# A minibinder for a cytidylyltransferase domain-containing protein

The target is a cytidylyltransferase domain-containing protein from Fundidesulfovibrio.

Target sequence: MRSGLLAIVPARGGSKGLPRKNLLDLGGKPLLAHSIAAALATPGIERVVVSTEDEDIARAARQWGAEVPFMRPAELARDESLLGEAVEHALEALAGQGYRPRAYCLLPPSHPFRHLEMMEELAASALEGFATVGTVRRMAPRTYFEPDGARYAPPELEQGPYFRPYGLFAAASLVPASRHFTREISDPAGLVDIDHAEDLLRARRILAANLFDARTGYLGCCW

Starting binder: MKLKVKIDKEKGLKMVLQIGDATYIVLIKDDSVYIFYSGKKFKKSLVNKVEQLAKRIAEEFKKLE

The two are predicted to dock like this:
Amino acid sequence: MRSGLLAIVPARGGSKGLPRKNLLDLGGKPLLAHSIAAALATPGIERVVVSTEDEDIARAARQWGAEVPFMRPAELARDESLLGEAVEHALEALAGQGYRPRAYCLLPPSHPFRHLEMMEELAASALEGFATVGTVRRMAPRTYFEPDGARYAPPELEQGPYFRPYGLFAAASLVPASRHFTREISDPAGLVDIDHAEDLLRARRILAANLFDARTGYLGCCW
Amino acid sequence: MKLKVKIDKEKGLKMVLQIGDATYIVLIKDDSVYIFYSGKKFKKSLVNKVEQLAKRIAEEFKKLE
Repeated sequence: MRSGLLAIVPARGGSKGLPRKNLLDLGGKPLLAHSIAAALATPGIERVVVSTEDEDIARAARQWGAEVPFMRPAELARDESLLGEAVEHALEALAGQGYRPRAYCLLPPSHPFRHLEMMEELAASALEGFATVGTVRRMAPRTYFEPDGARYAPPELEQGPYFRPYGLFAAASLVPASRHFTREISDPAGLVDIDHAEDLLRARRILAANLFDARTGYLGCCW
Repeated sequence: MKLKVKIDKEKGLKMVLQIGDATYIVLIKDDSVYIFYSGKKFKKSLVNKVEQLAKRIAEEFKKLE
């Protein structure tokens, strides 16, 4: 069946800010396993594929239930490589194996907290004839200005809060469409993005305090 | 509940619906539809209704042109 959503988990072996971060422990399983588990639990996600050049990451991905039907070429796993190149490679490799999904979503392991209710709604949107489905996060207005001009002014204050793209969920239809869906991520768990050791420590504290529910999301009271 | 609609021939139709802490925005421009959601609890049925309402308004406004 080729009517579903392909989940691509891009997990290269290198990371400048946190060596081997995709394999580091978070709550008793490696970081990448959290994204794999969220994808496997989501209705509409037909296949969960990890794109990696690293054999240890491929082994971990399979142990946690993802497929690794191809290896990412090393030249597409450099620090300067674009995720779009990894996606193109994955789609071409899968097409060569006779699989063409209706749409794909990109689930980087650096966002370990994706609760099921949100994933269901985003995945359903990706299958409902939206050309793109994306997430954004809010930017703080006061970070735009300092008296000495070190900061950048927002272009238009009358447009309300300013947002930037956020990589928690990004999907694209492989069938032409003219509708686009964007969801703001504002919950403290969803806003975890692991680049450095302090981010991983913060993620561990959320789990240790039982502040993340896999179905309903962040359980803290003041957000 | 607050509903605001703006129609501009260069920028298209923009509809903003605010209910509690949730904000739904639909922009219809150049035959494309852009939907934005912000809030703690997403309700897909409400998003669908907001999109359909925006489309109906855009269709009725075109009849005046």

All structures and verdicts on binding here come from computation, not measurement.

## The paired strand and the neighboring helix

The first mutant makes two swaps in the binder's fourth strand, I35W and S38Y. Ile35 rests against target Phe130 and Phe181 and pairs its backbone with His180 and Thr182, while Ser38 hydrogen-bonds to target Glu184. Predicted affinity is lower than for the starting design, which remains the reference, the best so far. Trp35 keeps the same partners, and Tyr38 trades the hydrogen bond for added contact with target Pro161 and Phe163. The extra bulk or the lost bond may be responsible.

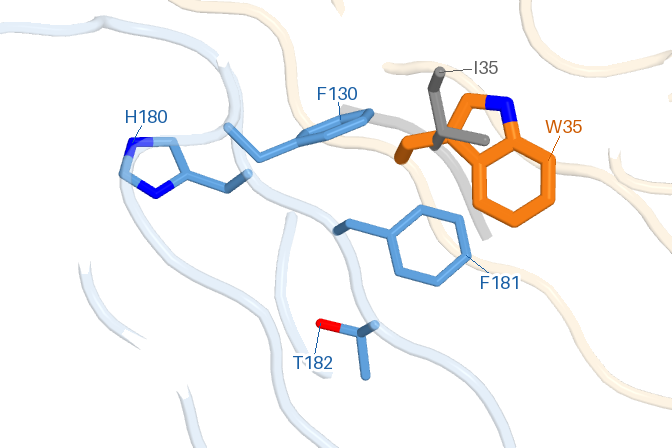
I35W beside target Phe130 and Phe181, with the old side chain gray, the new one orange and target residues blue. Each close-up shows one of several predicted models, with close polar atoms joined by dashes; the text follows the consensus of the predictions, so the two can differ.

I35T and E51L alter the same isoleucine and a glutamate of the binder's helix that forms a salt bridge with target Arg179. Predicted affinity falls sharply, and the binder cannot be placed reliably. Threonine offers the target's phenylalanines less nonpolar surface, and leucine cannot pair with a charge, so either swap could contribute.

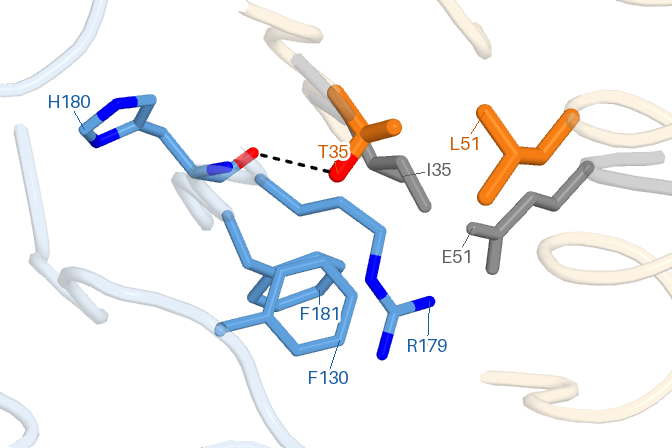
I35T and E51L, with target Phe130, Arg179 and Phe181.

L27H changes a third-strand residue with no lasting target contact, and K44R changes a helix lysine paired with target Glu128. Together they are predicted to improve binding, and this mutant becomes the reference. His27 finds no regular partner, while Arg44 bridges to target Glu121. Arginine's reach may suit this acidic patch, though the two swaps are not tested separately.

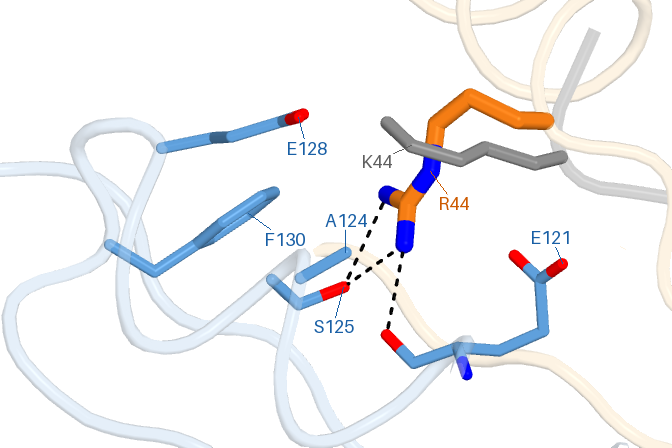
K44R near target Glu121, Ser125 and Glu128.

The next mutant combines Y37F, S38L, F42L and R44F. Binder Tyr37 lies against target Phe181 and Arg183, Ser38 bonds to Glu184, loop residue Phe42 touches Glu121 and Phe181, and Arg44 pairs with Glu121. Predicted affinity is far lower. The binder shifts, leaving Phe37 and Leu38 grazing target Tyr144 and Arg164, and Leu42 and Phe44 without stable partners. The discarded polar contacts may have helped position it.

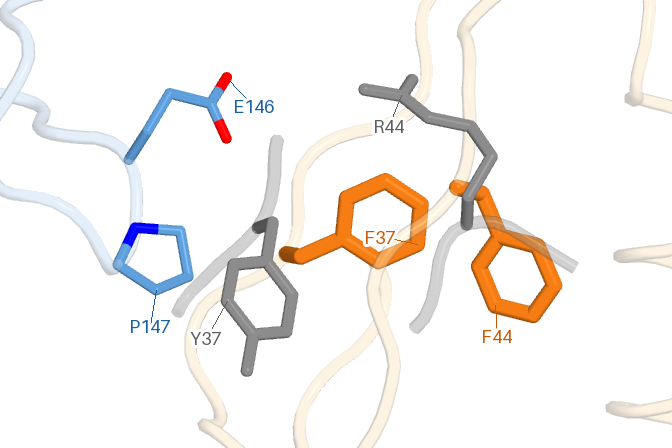
Y37F and R44F near target Glu146 and Pro147, with the old binder superimposed on the new pose.

Y37D and E51D put aspartate in place of the ring lying on target Phe181 and Arg183 and of the glutamate paired with target Arg179. The pair is predicted to impair binding. Asp37 gains a salt bridge to Arg183 and Asp51 keeps the one to Arg179, but binder Ser38 loses its hydrogen bond. A new charge pair may be poor payment for a broad aromatic surface.

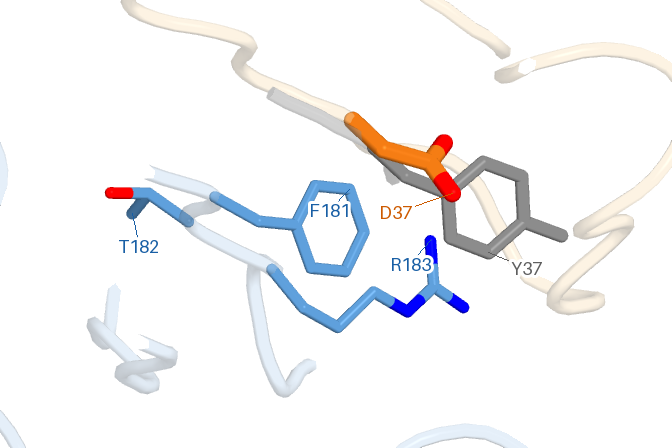
Y37D with target Phe181, Thr182 and Arg183.

## The two faces of the fourth strand

V33L, I35M, F36L and K41N come together. On one face of the strand, Val33 touches target Arg179 and Ile35 meets Phe130 and Phe181. On the other, Phe36 covers target Phe163, Thr182 and Glu184, while loop residue Lys41 pairs with target Glu117. Predicted affinity is lower. Leu33 lets go of Arg179, Met35 of Phe130 and Leu36 of Glu184, and the salt bridges from binder positions 41 and 44 disappear. Several small losses probably add up.

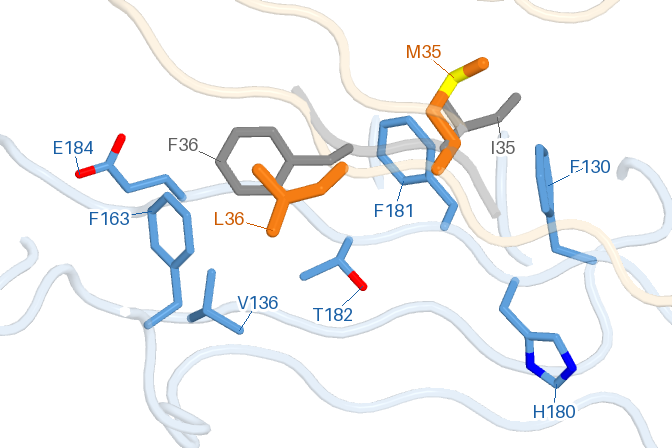
I35M and F36L among target Phe130, Phe163, Phe181 and Glu184.

Another mutant carries S32A, F36I, Y37W and E51L. Ser32 only brushes target Ser178, whereas Phe36 and Tyr37 lie on target Phe163 and Phe181 respectively, and Glu51 pairs with Arg179. The set is predicted to impair binding severely, and no dependable complex emerges. Reshaping both aromatic positions may spoil the fit, although E51L has now appeared in two large losses.

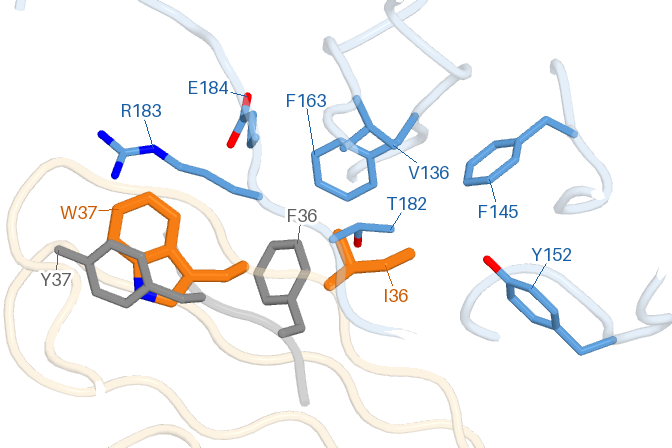
Y37W and F36I, with target Tyr152, Phe163 and Arg183.

F36D and K41T replace the ring on target Phe163 and the lysine paired with target Glu117. Predicted affinity drops steeply. Asp36 hydrogen-bonds to target Thr182 but gives up the ring's packing, and binder positions 41 and 44 lose their salt bridges. A carboxylate probably sits poorly between nonpolar Phe163 and acidic Glu184 of the target.

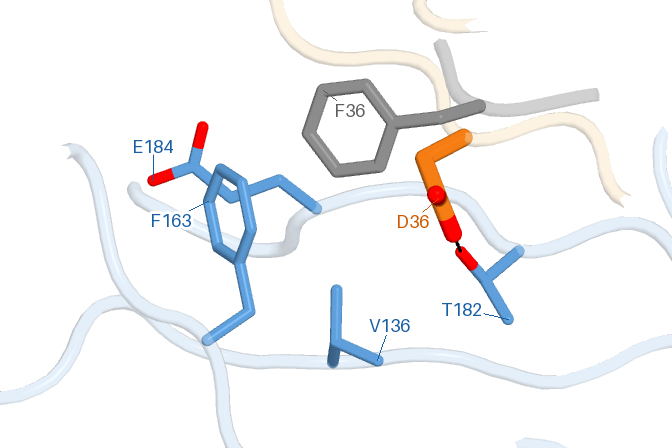
F36D beside target Val136, Phe163, Thr182 and Glu184.

With F36L and E51P, the binder again changes its partners for target Phe163 and Arg179. The result is a much lower predicted affinity, with no trustworthy placement on the target. Proline removes the charge and a backbone hydrogen-bond donor within the binder's helix, making it a plausible cause.

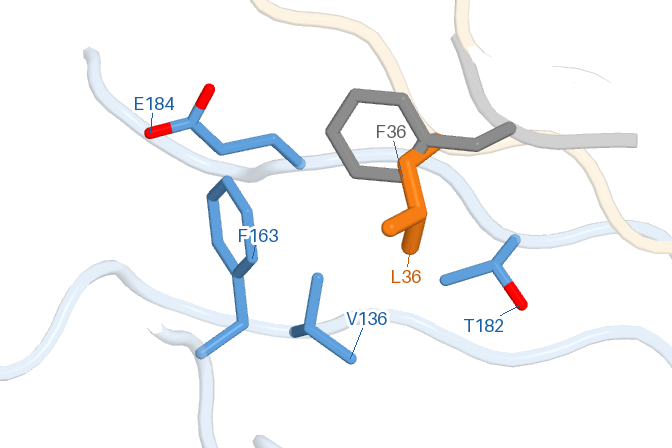
F36L near target Phe163 and Thr182, with the mutant superimposed on the earlier design's pose.

V33S accompanies F36L next, changing the valine against target Arg179 along with the ring on Phe163. Predicted affinity is essentially unchanged, so the reference stays. Ser33 retains the backbone bonds to target Ser178 and His180, Leu36 still reaches Phe163, and binder Asn48 gains a hydrogen bond to Arg179. Leucine thus seems adequate at 36, which points toward proline as the trouble in the previous mutant.

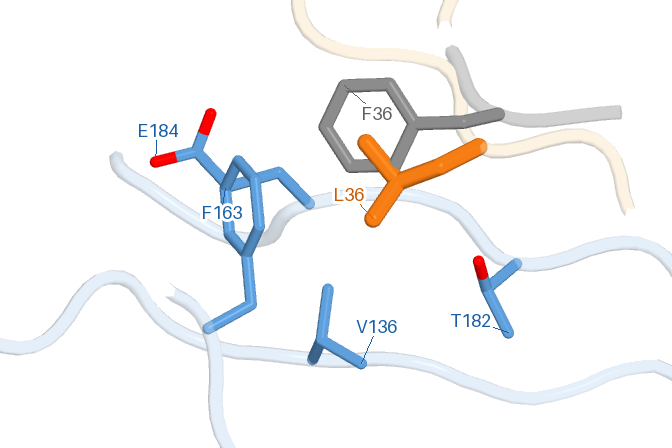
F36L with target Val136, Phe163, Thr182 and Glu184.

Y34V, F36D, R44I and V47I span strand and helix, where the old residues touch target His180, Phe163, Glu121 and Phe181, respectively. These swaps are predicted to impair binding greatly. The modelled complex is too uncertain for its contacts to explain why, but the result agrees with the earlier loss involving aspartate at 36.

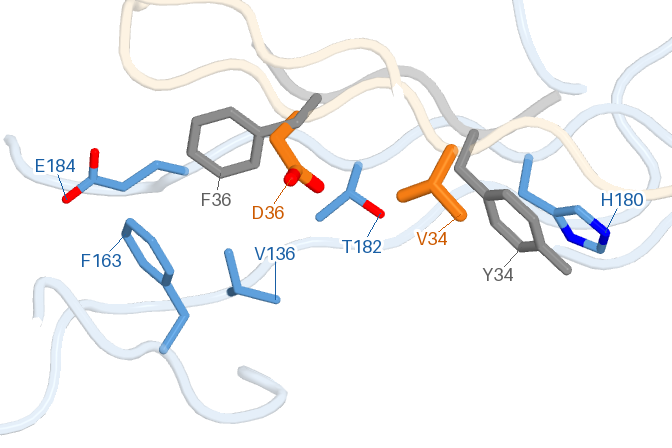
F36D and Y34V near target Phe163 and His180, with the mutant overlaid on the earlier design's pose.

V33P and E51L change two neighbors of target Arg179, the valine that leans on it and the glutamate that pairs with it. Predicted affinity is far below that of the reference. Leu51 still touches Arg179, but without the salt bridge, and binder positions 31 and 33 both lose their backbone bonds to target Ser178. Proline has no amide hydrogen to donate, so it likely frays this end of the strand pairing.

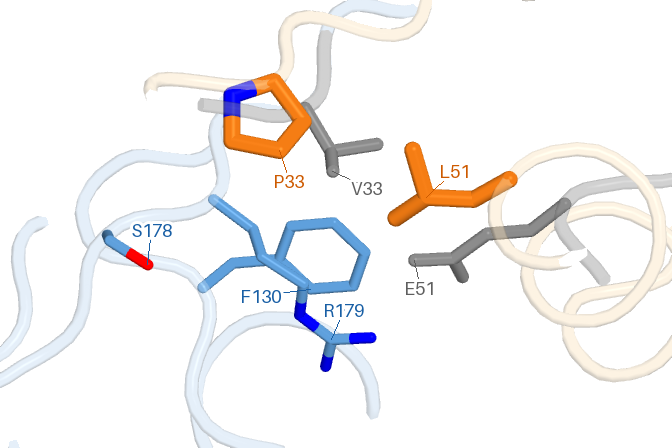
V33P and E51L beside target Phe130, Ser178 and Arg179.

## Around target Phe181 and the flanks of the interface

Y37F removes the hydroxyl from the ring on target Phe181 and Arg183, and N48R replaces a helix residue with no consistent partner. Predicted affinity is higher, and both swaps enter the reference. Phe37 preserves the packing and backbone bonds, while Arg48 forms a salt bridge with target Glu128 and binder Arg44 loses its bridge to Glu121. The new charge pair may explain the gain, though a contribution from Phe37 cannot be excluded.

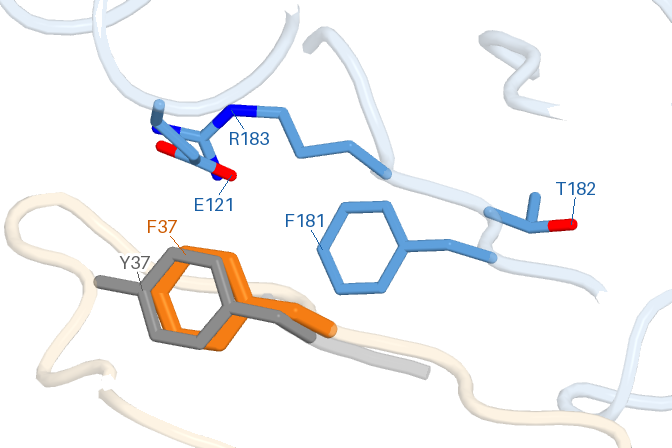
Y37F with target Glu121, Phe181 and Arg183.

F36L and F42L exchange two rings for leucine, the first on target Phe163, Thr182 and Glu184, the second on target Glu121 and Phe181. Predicted binding holds about level, and neither swap is kept. Leu36 loses only Glu184, while Leu42 retains both partners and adds a backbone hydrogen bond to Glu121. Neither site appears to require an aromatic ring.

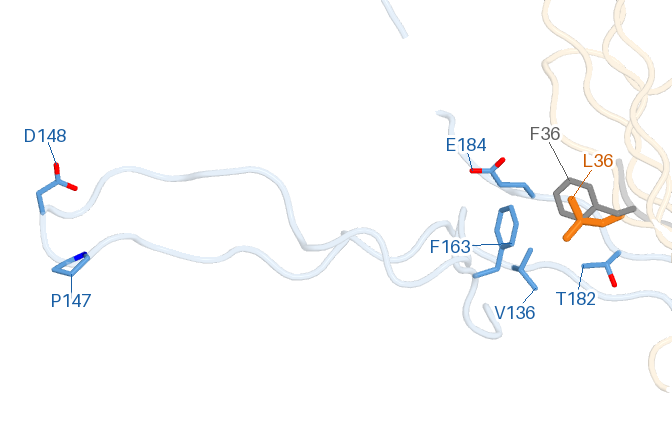
F36L among target Val136, Pro147, Phe163 and Thr182.

F36L then joins V47L, changing the ring on target Phe163 and a helix valine that has no persistent contact in this reference. There is little change in predicted affinity, and the reference stands. Leu47 reaches target Phe181, and Leu36 keeps Phe163 and Thr182 but not Glu184. The swaps may each be neutral, or their effects may cancel.

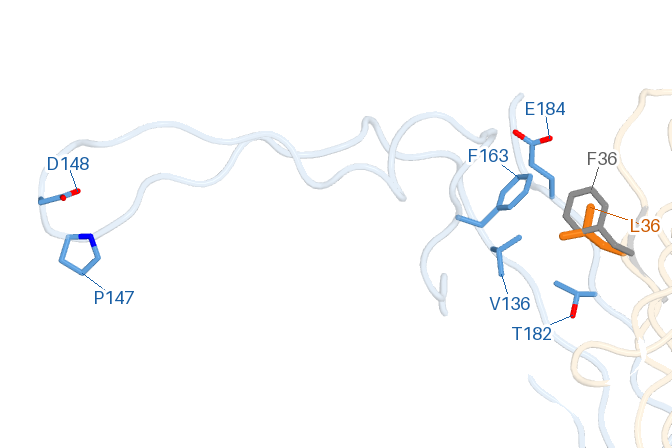
F36L near target Phe163, Thr182 and Glu184.

K6E, K14I, F42L and V47L extend the changes to the binder's first two strands. Of the old residues, only Phe42 has regular partners, target Glu121 and Phe181. The combination is predicted to improve binding and becomes the reference. Ile14 settles against target Pro155 and Glu156, and binder Ile25 gains contact with Pro154. Leu42 keeps Glu121, Leu47 skims Phe181, and Glu6 has no stable partner. Since F42L and V47L appeared earlier in neutral mutants, the new packing on the target's proline-containing loop is the likeliest explanation, but no mutant isolates it.

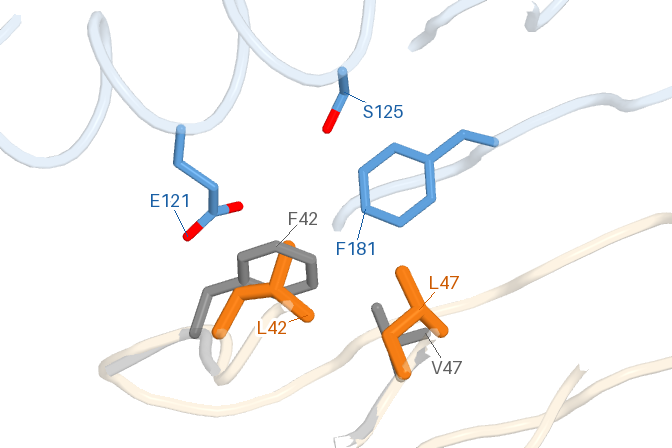
F42L and V47L beside target Glu121, Ser125 and Phe181.

## The whole interface

This last reference is the best design overall, with far higher predicted affinity than the start. It carries K6E, K14I, L27H, Y37F, F42L, K44R, V47L and N48R.

Final binder: MKLKVEIDKEKGLIMVLQIGDATYIVHIKDDSVYIFFSGKKLKRSLLRKVEQLAKRIAEEFKKLE

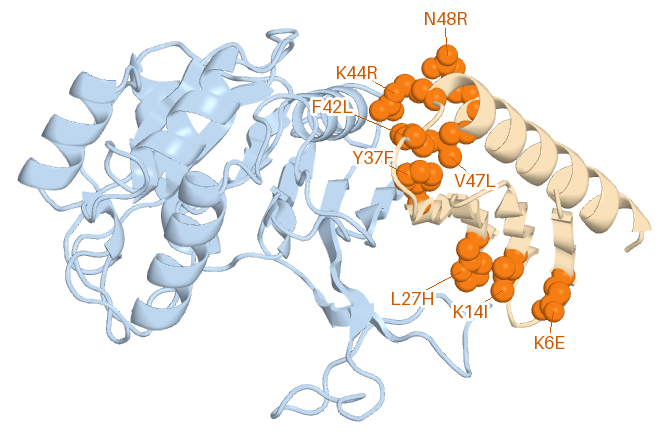
The final complex, with the target pale blue, the binder pale orange and side chains that differ from the start as orange spheres.

The predictions favor a binder whose fourth strand pairs, through positions 33, 35 and 37, with the target backbone from Ser178 to Glu184. Isoleucine is favored at 35, against target Phe130 and Phe181, and phenylalanine or tyrosine at 37. Position 36 suits phenylalanine or leucine against target Phe163, and serine at 38 supplies a hydrogen bond to target Glu184.

Around that strand, the predictions favor complementary charges on the binder's helix: glutamate at 51 for target Arg179, and arginines at 44 and 48 near target Glu121 and Glu128. Nonpolar side chains at binder positions 14 and 25 extend the interface onto the target loop from Pro154 to Glu156.

The swaps to avoid, all judged in combination with others, are proline at 33 or 51, leucine at 51, aspartate at 36 or 37, replacements for Ile35, and bulky residues at 38. Every predicted gain preserves the central strand's character while changing the contacts around it.